# Antibody Fv substitutions at a ChsH2 OB-fold surface

The site posed a problem of mixed chemistry: a binder had to cover methionine, valine and leucine side chains on exposed strands while also satisfying nearby hydroxyl groups and loops rich in proline and charge. The target was a ChsH2 C-terminal OB-fold domain-containing protein from Pseudomonadota, and the binder was an antibody Fv. Every structure and binding outcome here came from prediction, with nothing measured.

Target sequence: MTAPAPETGIKPEADWLAHLAAGRFMLPRAKASGQVFWHPRVAEPRTGDTDLEWVEATGRGVVYSTSVMRMRPPKPSYNVALIDLEEGPRMMSRVDGLPPEEVRIGMKVQAKIIEEDGAPLLVFLPVGGA

Starting Fv: VH: QVQLVQSGAEVKKPGASVKVSCKASGYTFTFKEINWMRQAPGQGLEWMGWILSDNGGTTYADKFQGRVTFTLDTSISTAYMELSRLRSDDTAVYYCARINPQFFGAFYYWGQGTLVTVSS VL: DVVMTQSPLSLPVTLGQPASISCRSSQSVDNEIGISFLHWYLQKPGQSPQLLIYLASNLASGVPDRFSGSGSGTDFTLKISRVEAEDVGVYYCMQNLEGVATFGQGTKLEIK

Here is the predicted structure of the unmutated complex.
Amino acid sequence: MTAPAPETGIKPEADWLAHLAAGRFMLPRAKASGQVFWHPRVAEPRTGDTDLEWVEATGRGVVYSTSVMRMRPPKPSYNVALIDLEEGPRMMSRVDGLPPEEVRIGMKVQAKIIEEDGAPLLVFLPVGGA
Amino acid sequence: QVQLVQSGAEVKKPGASVKVSCKASGYTFTFKEINWMRQAPGQGLEWMGWILSDNGGTTYADKFQGRVTFTLDTSISTAYMELSRLRSDDTAVYYCARINPQFFGAFYYWGQGTLVTVSS
Amino acid sequence: DVVMTQSPLSLPVTLGQPASISCRSSQSVDNEIGISFLHWYLQKPGQSPQLLIYLASNLASGVPDRFSGSGSGTDFTLKISRVEAEDVGVYYCMQNLEGVATFGQGTKLEIK
Repeated sequence: MTAPAPETGIKPEADWLAHLAAGRFMLPRAKASGQVFWHPRVAEPRTGDTDLEWVEATGRGVVYSTSVMRMRPPKPSYNVALIDLEEGPRMMSRVDGLPPEEVRIGMKVQAKIIEEDGAPLLVFLPVGGA
Repeated sequence: QVQLVQSGAEVKKPGASVKVSCKASGYTFTFKEINWMRQAPGQGLEWMGWILSDNGGTTYADKFQGRVTFTLDTSISTAYMELSRLRSDDTAVYYCARINPQFFGAFYYWGQGTLVTVSS
Repeated sequence: DVVMTQSPLSLPVTLGQPASISCRSSQSVDNEIGISFLHWYLQKPGQSPQLLIYLASNLASGVPDRFSGSGSGTDFTLKISRVEAEDVGVYYCMQNLEGVATFGQGTKLEIK
């Protein structure tokens, strides 16, 4: 059984982006299970539960994996990382604040909302020296 | 909200040039990159290349190298694509698109398209 | 250059039934940690393309859960669990692993 699709007025992806634009990094949580998941959807992916809430993420995470994306010059290289969030979900992002090739598996990171190209973007920064 | 608004349709003769504009509207305008695609009638999408907003660096698809030029006017937040020595098979809808880094290089924002018709 | 091959090129589907579209690349589009730089777009009649799925399996903003993407390496699939009238259009896969984009030929989905 699939969860009902949203009608008009319920837009989890747009709501998430609105939170981001307001400086809030929110994660969806199913009220019944207490399970936090990623991405924002109208229903919890595994159960189809539609009784959801937004919870503010701590922003703390750990780099699970990382790769340097080599681009054709003059386009700069950048990293792509999978981040294990404190709340449980794994999220793809990039780690800023150091050269892309210096991002390491196991590195502790903190979410930061930046503006890039006129839009909010969620990135992660290394938590100070270990 | 980011929107890309392209210039209007053009009718050109073979051998002429066309310059299509793509204006970002909404917020402050430092595009990281603008990609250009085209779509001939009844055909699929074809990538033409990109231009970087910070330094004007470009990459052109091999097929268009030597005939296409991308430029920027950052004072009015507008990118341009100029295609020269037009042929009838250059008749197509031309699109600009911008990545959204939240979607990791996927073309998220698209202009409405500009029809360029090349006929004698 | 990476060549992207879609099948089928024409896909008539009965309303409410599932649909499946295949995309194959001439070389791997995965980076070194297994992330596939393979994206799906839908171009509805008379409209610009819109992003549907990014990085093989992630739904873009506003895309219904009846859409899903899977695959890795050279072999990718877009599925629609129940086709609706609004799903009519041409579906394109695209790869951009190394900053040069290439599109598949497109799959035209129609209600029969």

Numbering ran sequentially along each chain, without an antibody scheme. Binder residues are marked heavy or light, and all others belong to the target. Each round was compared with the reference, meaning the best design up to that point, and only substitutions that improved on it were carried forward.

## Round 1: light I33T

The predicted outcome of light I33T was a loss of binding. In CDR-L1, light Ile33 had rested along target Ser65, Thr66 and Ser67, whereas the variant could not be placed reliably. Although that strand is polar, it probably offered a packing surface better suited to the larger, nonpolar isoleucine.

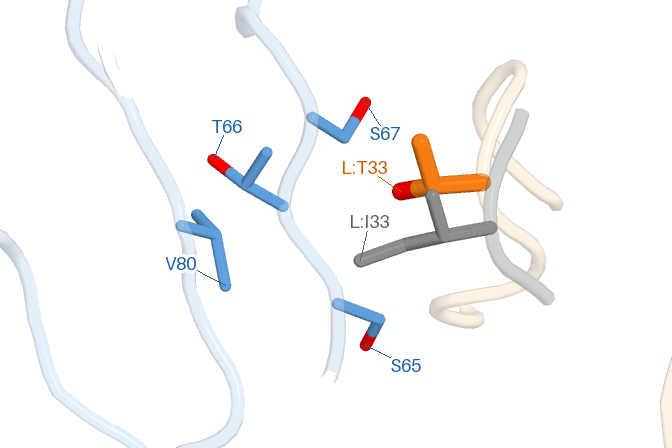
Light I33T laid onto the earlier pose by target Ser65, Thr66, Ser67 and Val80, with the old side chain gray, the new one orange and the target blue. Each close-up shows one of several predicted models, with close polar atoms joined by dashes; the text follows the consensus of the predictions, so the two can differ.

## Round 2: heavy L52Q/light N31V

In silico, heavy L52Q/light N31V did not appreciably alter affinity. Heavy Leu52 had packed against target Pro74 and Lys75, while glutamine only grazed Lys75 and Pro76. Light Val31 kept the contact with Met69 but could not make asparagine's hydrogen bond to Ser67. The salt bridge from light Asp65 to Arg41 also disappeared, so these contacts were perhaps dispensable, or their loss was offset.

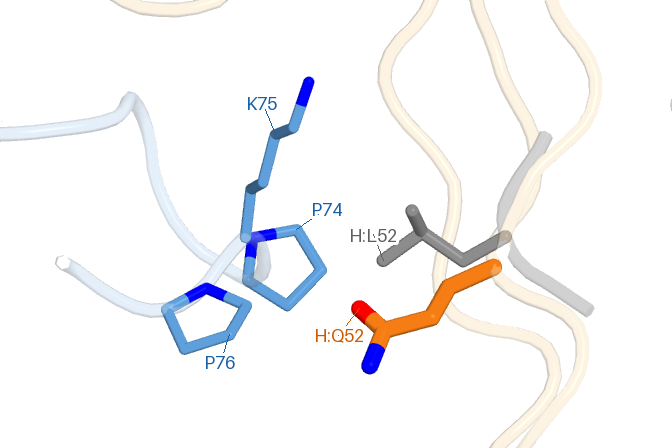
Heavy L52Q beside target Pro74, Lys75 and Pro76.

## Round 3: light E32L

Of the reference and the light E32L variant, the better predicted binder was the reference, by far. Light Glu32 had both touched and hydrogen-bonded to target Ser67, and with leucine no dependable pose emerged. A hydrocarbon side chain cannot partner the serine hydroxyl, which may explain the loss.

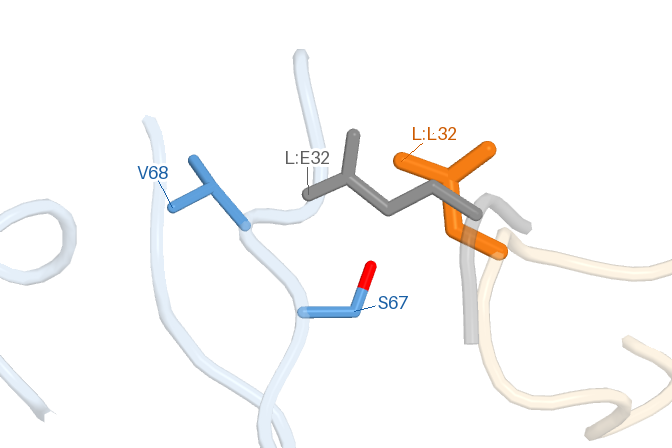
Light E32L beside target Ser67 and Val68.

## Round 4: light I35N

Light I35N left the Fv a weaker binder in the prediction. Light Ile35 had lain against target Met92, and the variant's placement was uncertain. An amide was probably a poor match for this nonpolar patch, where it would shed water without gaining a partner.

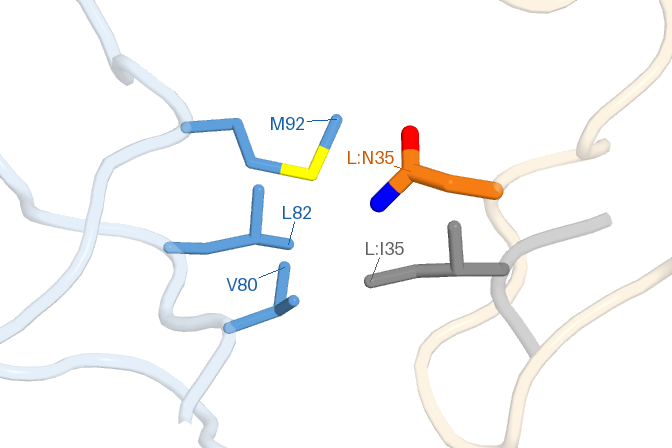
Light I35N near target Val80, Leu82 and Met92.

## Round 5: heavy F104Y/light I33Y

After heavy F104Y/light I33Y, computed affinity fell far below that of the reference, and the pose was unresolved. Heavy Phe104 in CDR-H3 had sat on target Val80, Met92 and Ser93, and light Ile33 on the Ser65–Ser67 strand. A buried hydroxyl at the first position or a bulky ring at the second could have been responsible.

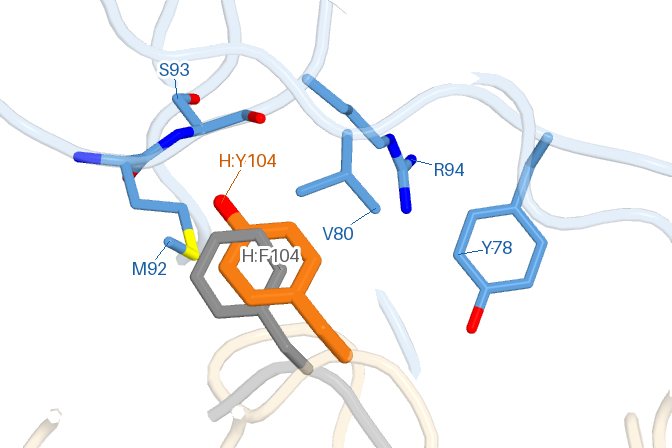
Heavy F104Y among target Tyr78, Val80, Met92, Ser93 and Arg94.

## Round 6: heavy Q102N

Heavy Q102N seemed to help predicted binding, and the variant became the reference. Glutamine had contacted target Trp16 and Leu121 and hydrogen-bonded to the Leu122 backbone. Asparagine instead met Leu17 and bonded to the Pro120 backbone. The shorter amide may have seated CDR-H3 more comfortably, even though heavy Phe104 lost its contact with Val80 and light Asn31 its bond to Ser67.

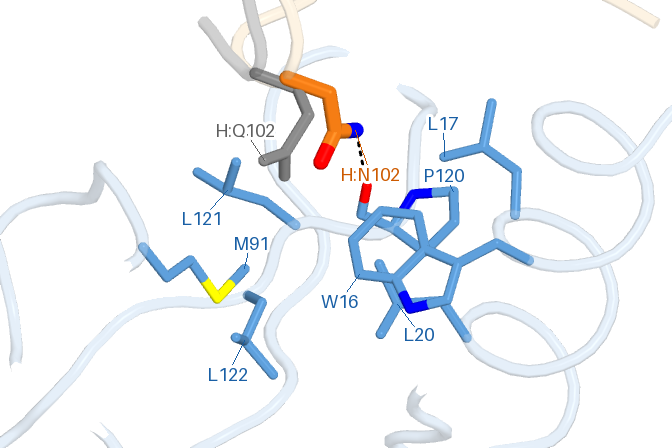
Heavy Q102N with target Trp16, Leu17, Pro120, Leu121 and Leu122.

## Round 7: heavy E33D

The modelled outcome of heavy E33D was a large loss of binding. Heavy Glu33 in CDR-H1 had formed a salt bridge with target Lys75, and the variant found no convincing pose. Aspartate kept the charge but was one methylene shorter, suggesting that reach mattered.

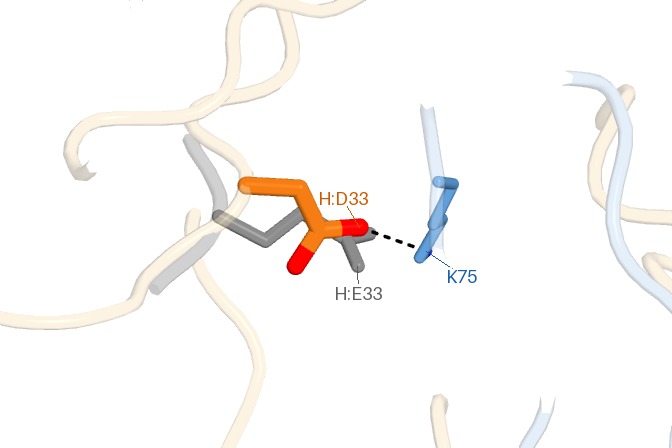
Heavy E33D beside target Lys75.

## Round 8: heavy T30S

In silico, heavy T30S left affinity about where it was. Threonine and serine both merely brushed target Asp117 and Gly118, so the methyl group probably contributed little. Elsewhere, light Tyr54 moved its hydrogen bond from His39 to Glu13, and light Asp65 gained contact with Val42. The substitution was not kept.

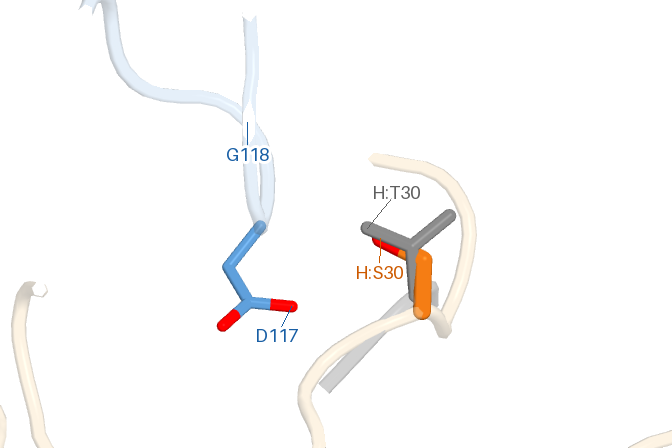
Heavy T30S near target Asp117 and Gly118.

## Round 9: heavy T30S/N100R

Between the reference and heavy T30S/N100R, the prediction strongly favored the reference. Heavy Thr30 had only skimmed target Asp117 and Gly118, and heavy Asn100 had skimmed Ala119, yet the variant had no reliable placement. Since T30S alone had been neutral, arginine was the likelier cause, perhaps through its bulk or charge within CDR-H3.

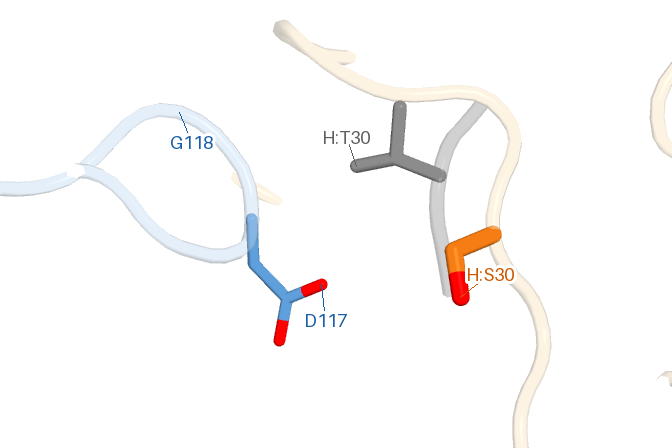
Heavy T30S in the double variant, near target Asp117 and Gly118.

## Round 10: heavy N102D/F104Y

Heavy N102D/F104Y left the Fv a far weaker predicted binder, with an uncertain pose. Heavy Asn102 had touched target Leu17 and bonded to the Pro120 backbone, whose carbonyl needs a donor that aspartate lacks. Heavy Phe104 had packed against Met92 and Ser93, where an added hydroxyl may not have fitted. The two effects were not separated.

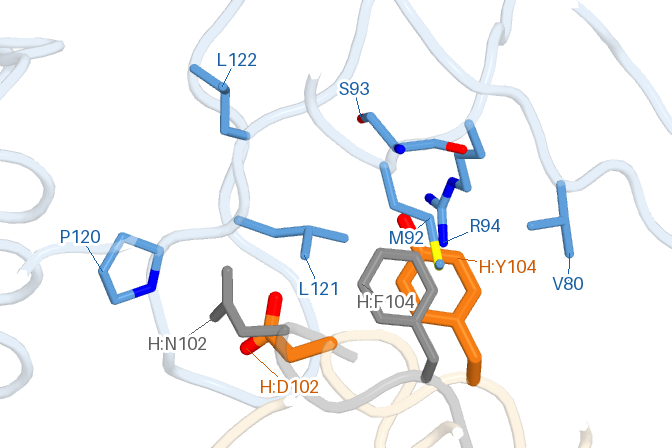
Heavy N102D/F104Y with target Val80, Met92, Ser93, Pro120 and Leu121.

## Round 11: heavy N100I/F104M

After heavy N100I/F104M, the Fv showed a steep drop in modelled affinity and no trustworthy pose. Flexible methionine replaced the flat ring on target Met92 and Ser93, and branched isoleucine replaced an amide at the edge of Ala119. Either poorer packing or a changed loop shape was plausible.

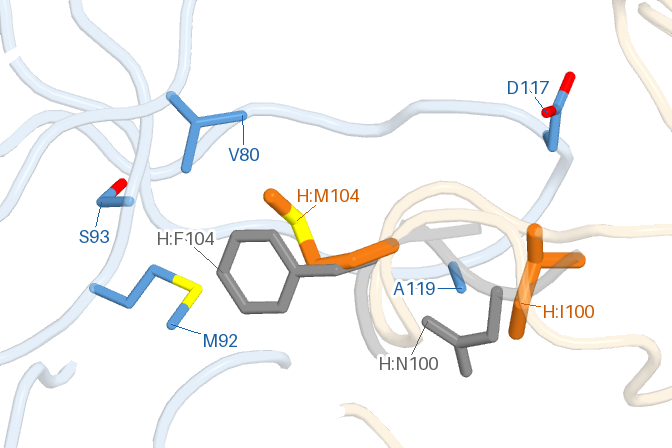
Heavy N100I/F104M with target Val80, Met92, Ser93, Asp117 and Ala119.

## Round 12: heavy T58M/light L97Y

Heavy T58M/light L97Y appeared to hurt predicted binding. Heavy position 58 stayed at the fringe of target Pro74. In CDR-L3, light Tyr97 settled against Met69, where leucine had only grazed Met69, Arg70 and Met71. However, heavy Arg98 lost contact with Asp117, and light Tyr54 lost its bond to His39. The new packing may have come at the expense of fit elsewhere.

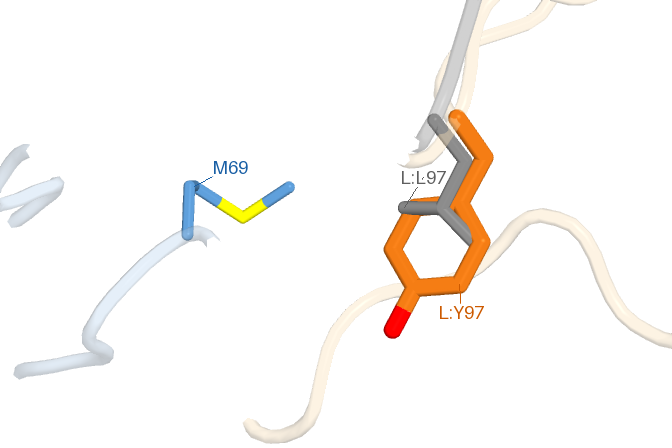
Light L97Y beside target Met69.

## Round 13: heavy K32H/light I33S

The computed outcome of heavy K32H/light I33S was a large loss of binding, with the pose left in doubt. Heavy Lys32 had contacted target Asp117 and made a backbone hydrogen bond to it, while light Ile33 had covered Ser65–Ser67. Serine probably gave up packing, as threonine may have in round 1, but the shorter, mostly neutral histidine could also have contributed.

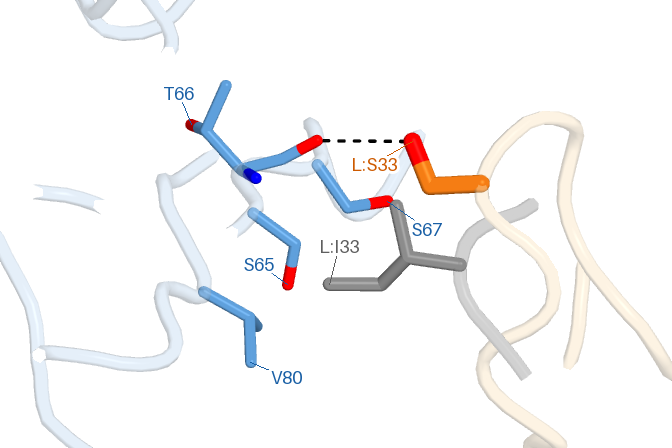
Light I33S by target Ser65, Thr66, Ser67 and Val80.

## Round 14: heavy N55T

In silico, heavy N55T raised affinity, and it joined heavy Q102N in the reference. Heavy Asn55 in CDR-H2 had just reached target Pro74, whereas threonine made no persistent contact. Light Tyr54 also lost its bond to His39. The contacts did not explain the gain.

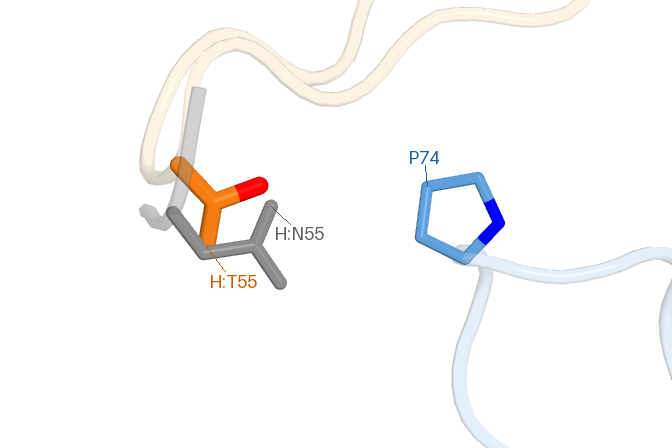
Heavy N55T near target Pro74.

## Round 15: heavy Y27E

Of the reference and the heavy Y27E variant, neither was clearly the better predicted binder, so tyrosine stayed. Heavy Tyr27 had leaned on target Asp117, and glutamate held no lasting contact. That packing apparently added little.

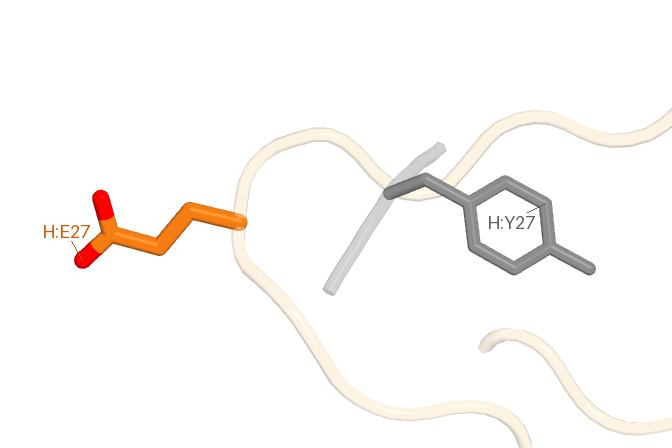
Heavy Y27E, with the old binder laid onto the new pose and no target residue close enough to draw.

## Round 16: heavy F103Y/light N58K

Heavy F103Y/light N58K made the Fv a stronger predicted binder, and both were carried forward. Neither ring at heavy position 103 engaged the target consistently. In CDR-L2, light Asn58 had hydrogen-bonded to target His39. Lysine only brushed Met92, while light Tyr54 regained its bond to His39. That exchange of partners may have helped, but neither substitution could be credited alone.

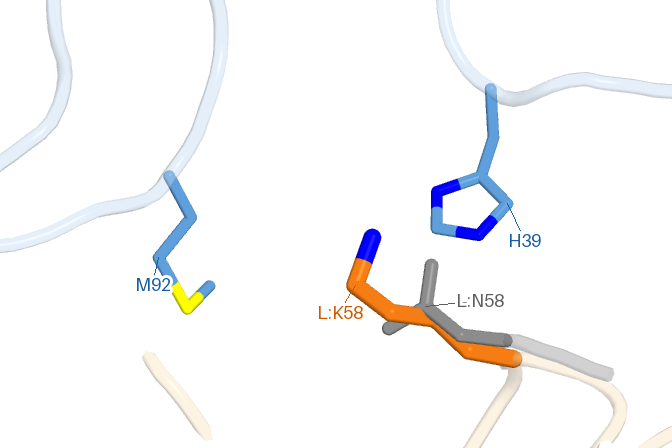
Light N58K near target His39 and Met92.

## Round 17: heavy G57A/N102S

After heavy G57A/N102S, expected affinity was far below that of the reference. Heavy Ala57 pressed on target Pro74, which glycine had hardly reached, but heavy Ser102 lost the bond to Pro120 and only grazed Leu121. Heavy Leu52 lost contact with Pro74, heavy Pro101 lost contact with Asp117, and heavy Thr59 lost its bond to the Pro73 backbone, although heavy Phe104 gained Ser93. Serine may have been too short, or alanine may have displaced the target's proline-rich loop.

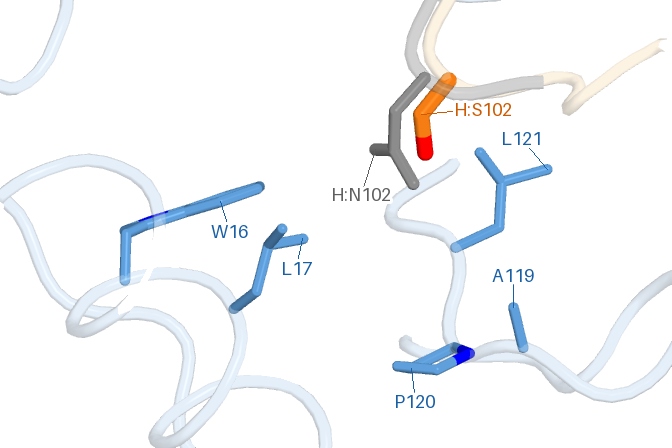
Heavy N102S with target Trp16, Leu17, Ala119, Pro120 and Leu121.

## The resulting Fv

The best design came from round 16 and carried heavy N55T/Q102N/F103Y and light N58K. It was predicted to bind far better than the starting Fv, with a confidently modelled interface.

Final Fv: VH: QVQLVQSGAEVKKPGASVKVSCKASGYTFTFKEINWMRQAPGQGLEWMGWILSDTGGTTYADKFQGRVTFTLDTSISTAYMELSRLRSDDTAVYYCARINPNYFGAFYYWGQGTLVTVSS VL: DVVMTQSPLSLPVTLGQPASISCRSSQSVDNEIGISFLHWYLQKPGQSPQLLIYLASKLASGVPDRFSGSGSGTDFTLKISRVEAEDVGVYYCMQNLEGVATFGQGTKLEIK

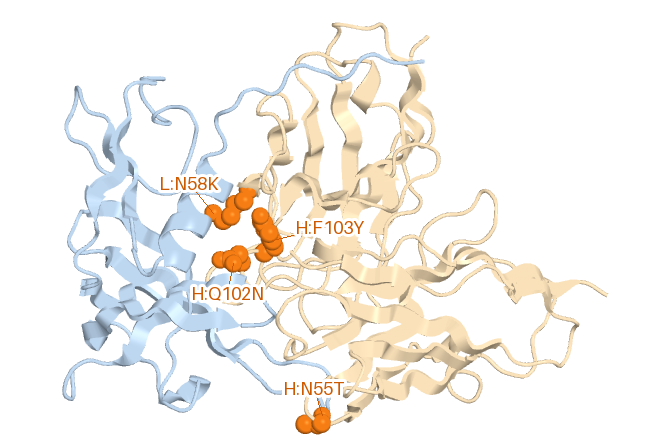
The final complex, with the target pale blue, the Fv pale orange and side chains that differ from the start as orange spheres.

## What the predictions favored

On the target's strands, the predictions favored nonpolar cover: light Ile33 along Ser65–Ser67, and light Ile35 and heavy Phe104 on Met92. The case for phenylalanine rested only on paired substitutions. Light Phe37 on Met69, light Leu55 on Met92 and heavy Trp50 on Pro74 and Lys75 added packing but were never varied.

Polar contacts appeared to need both suitable chemistry and suitable length. The favored set was heavy Glu33 for Lys75, light Glu32 for Ser67 and heavy Asn102 as a donor to the Pro120 backbone. Heavy positions 27 and 30 tolerated the changes tried, while heavy Thr55 and the heavy Tyr103/light Lys58 pair were favored despite little direct contact.

The predictions argued against polar replacements for the two light-chain isoleucines, shortening heavy Glu33 and making light Glu32 nonpolar. Less directly, they also argued against arginine or isoleucine at heavy position 100 and against giving up the amide at heavy position 102.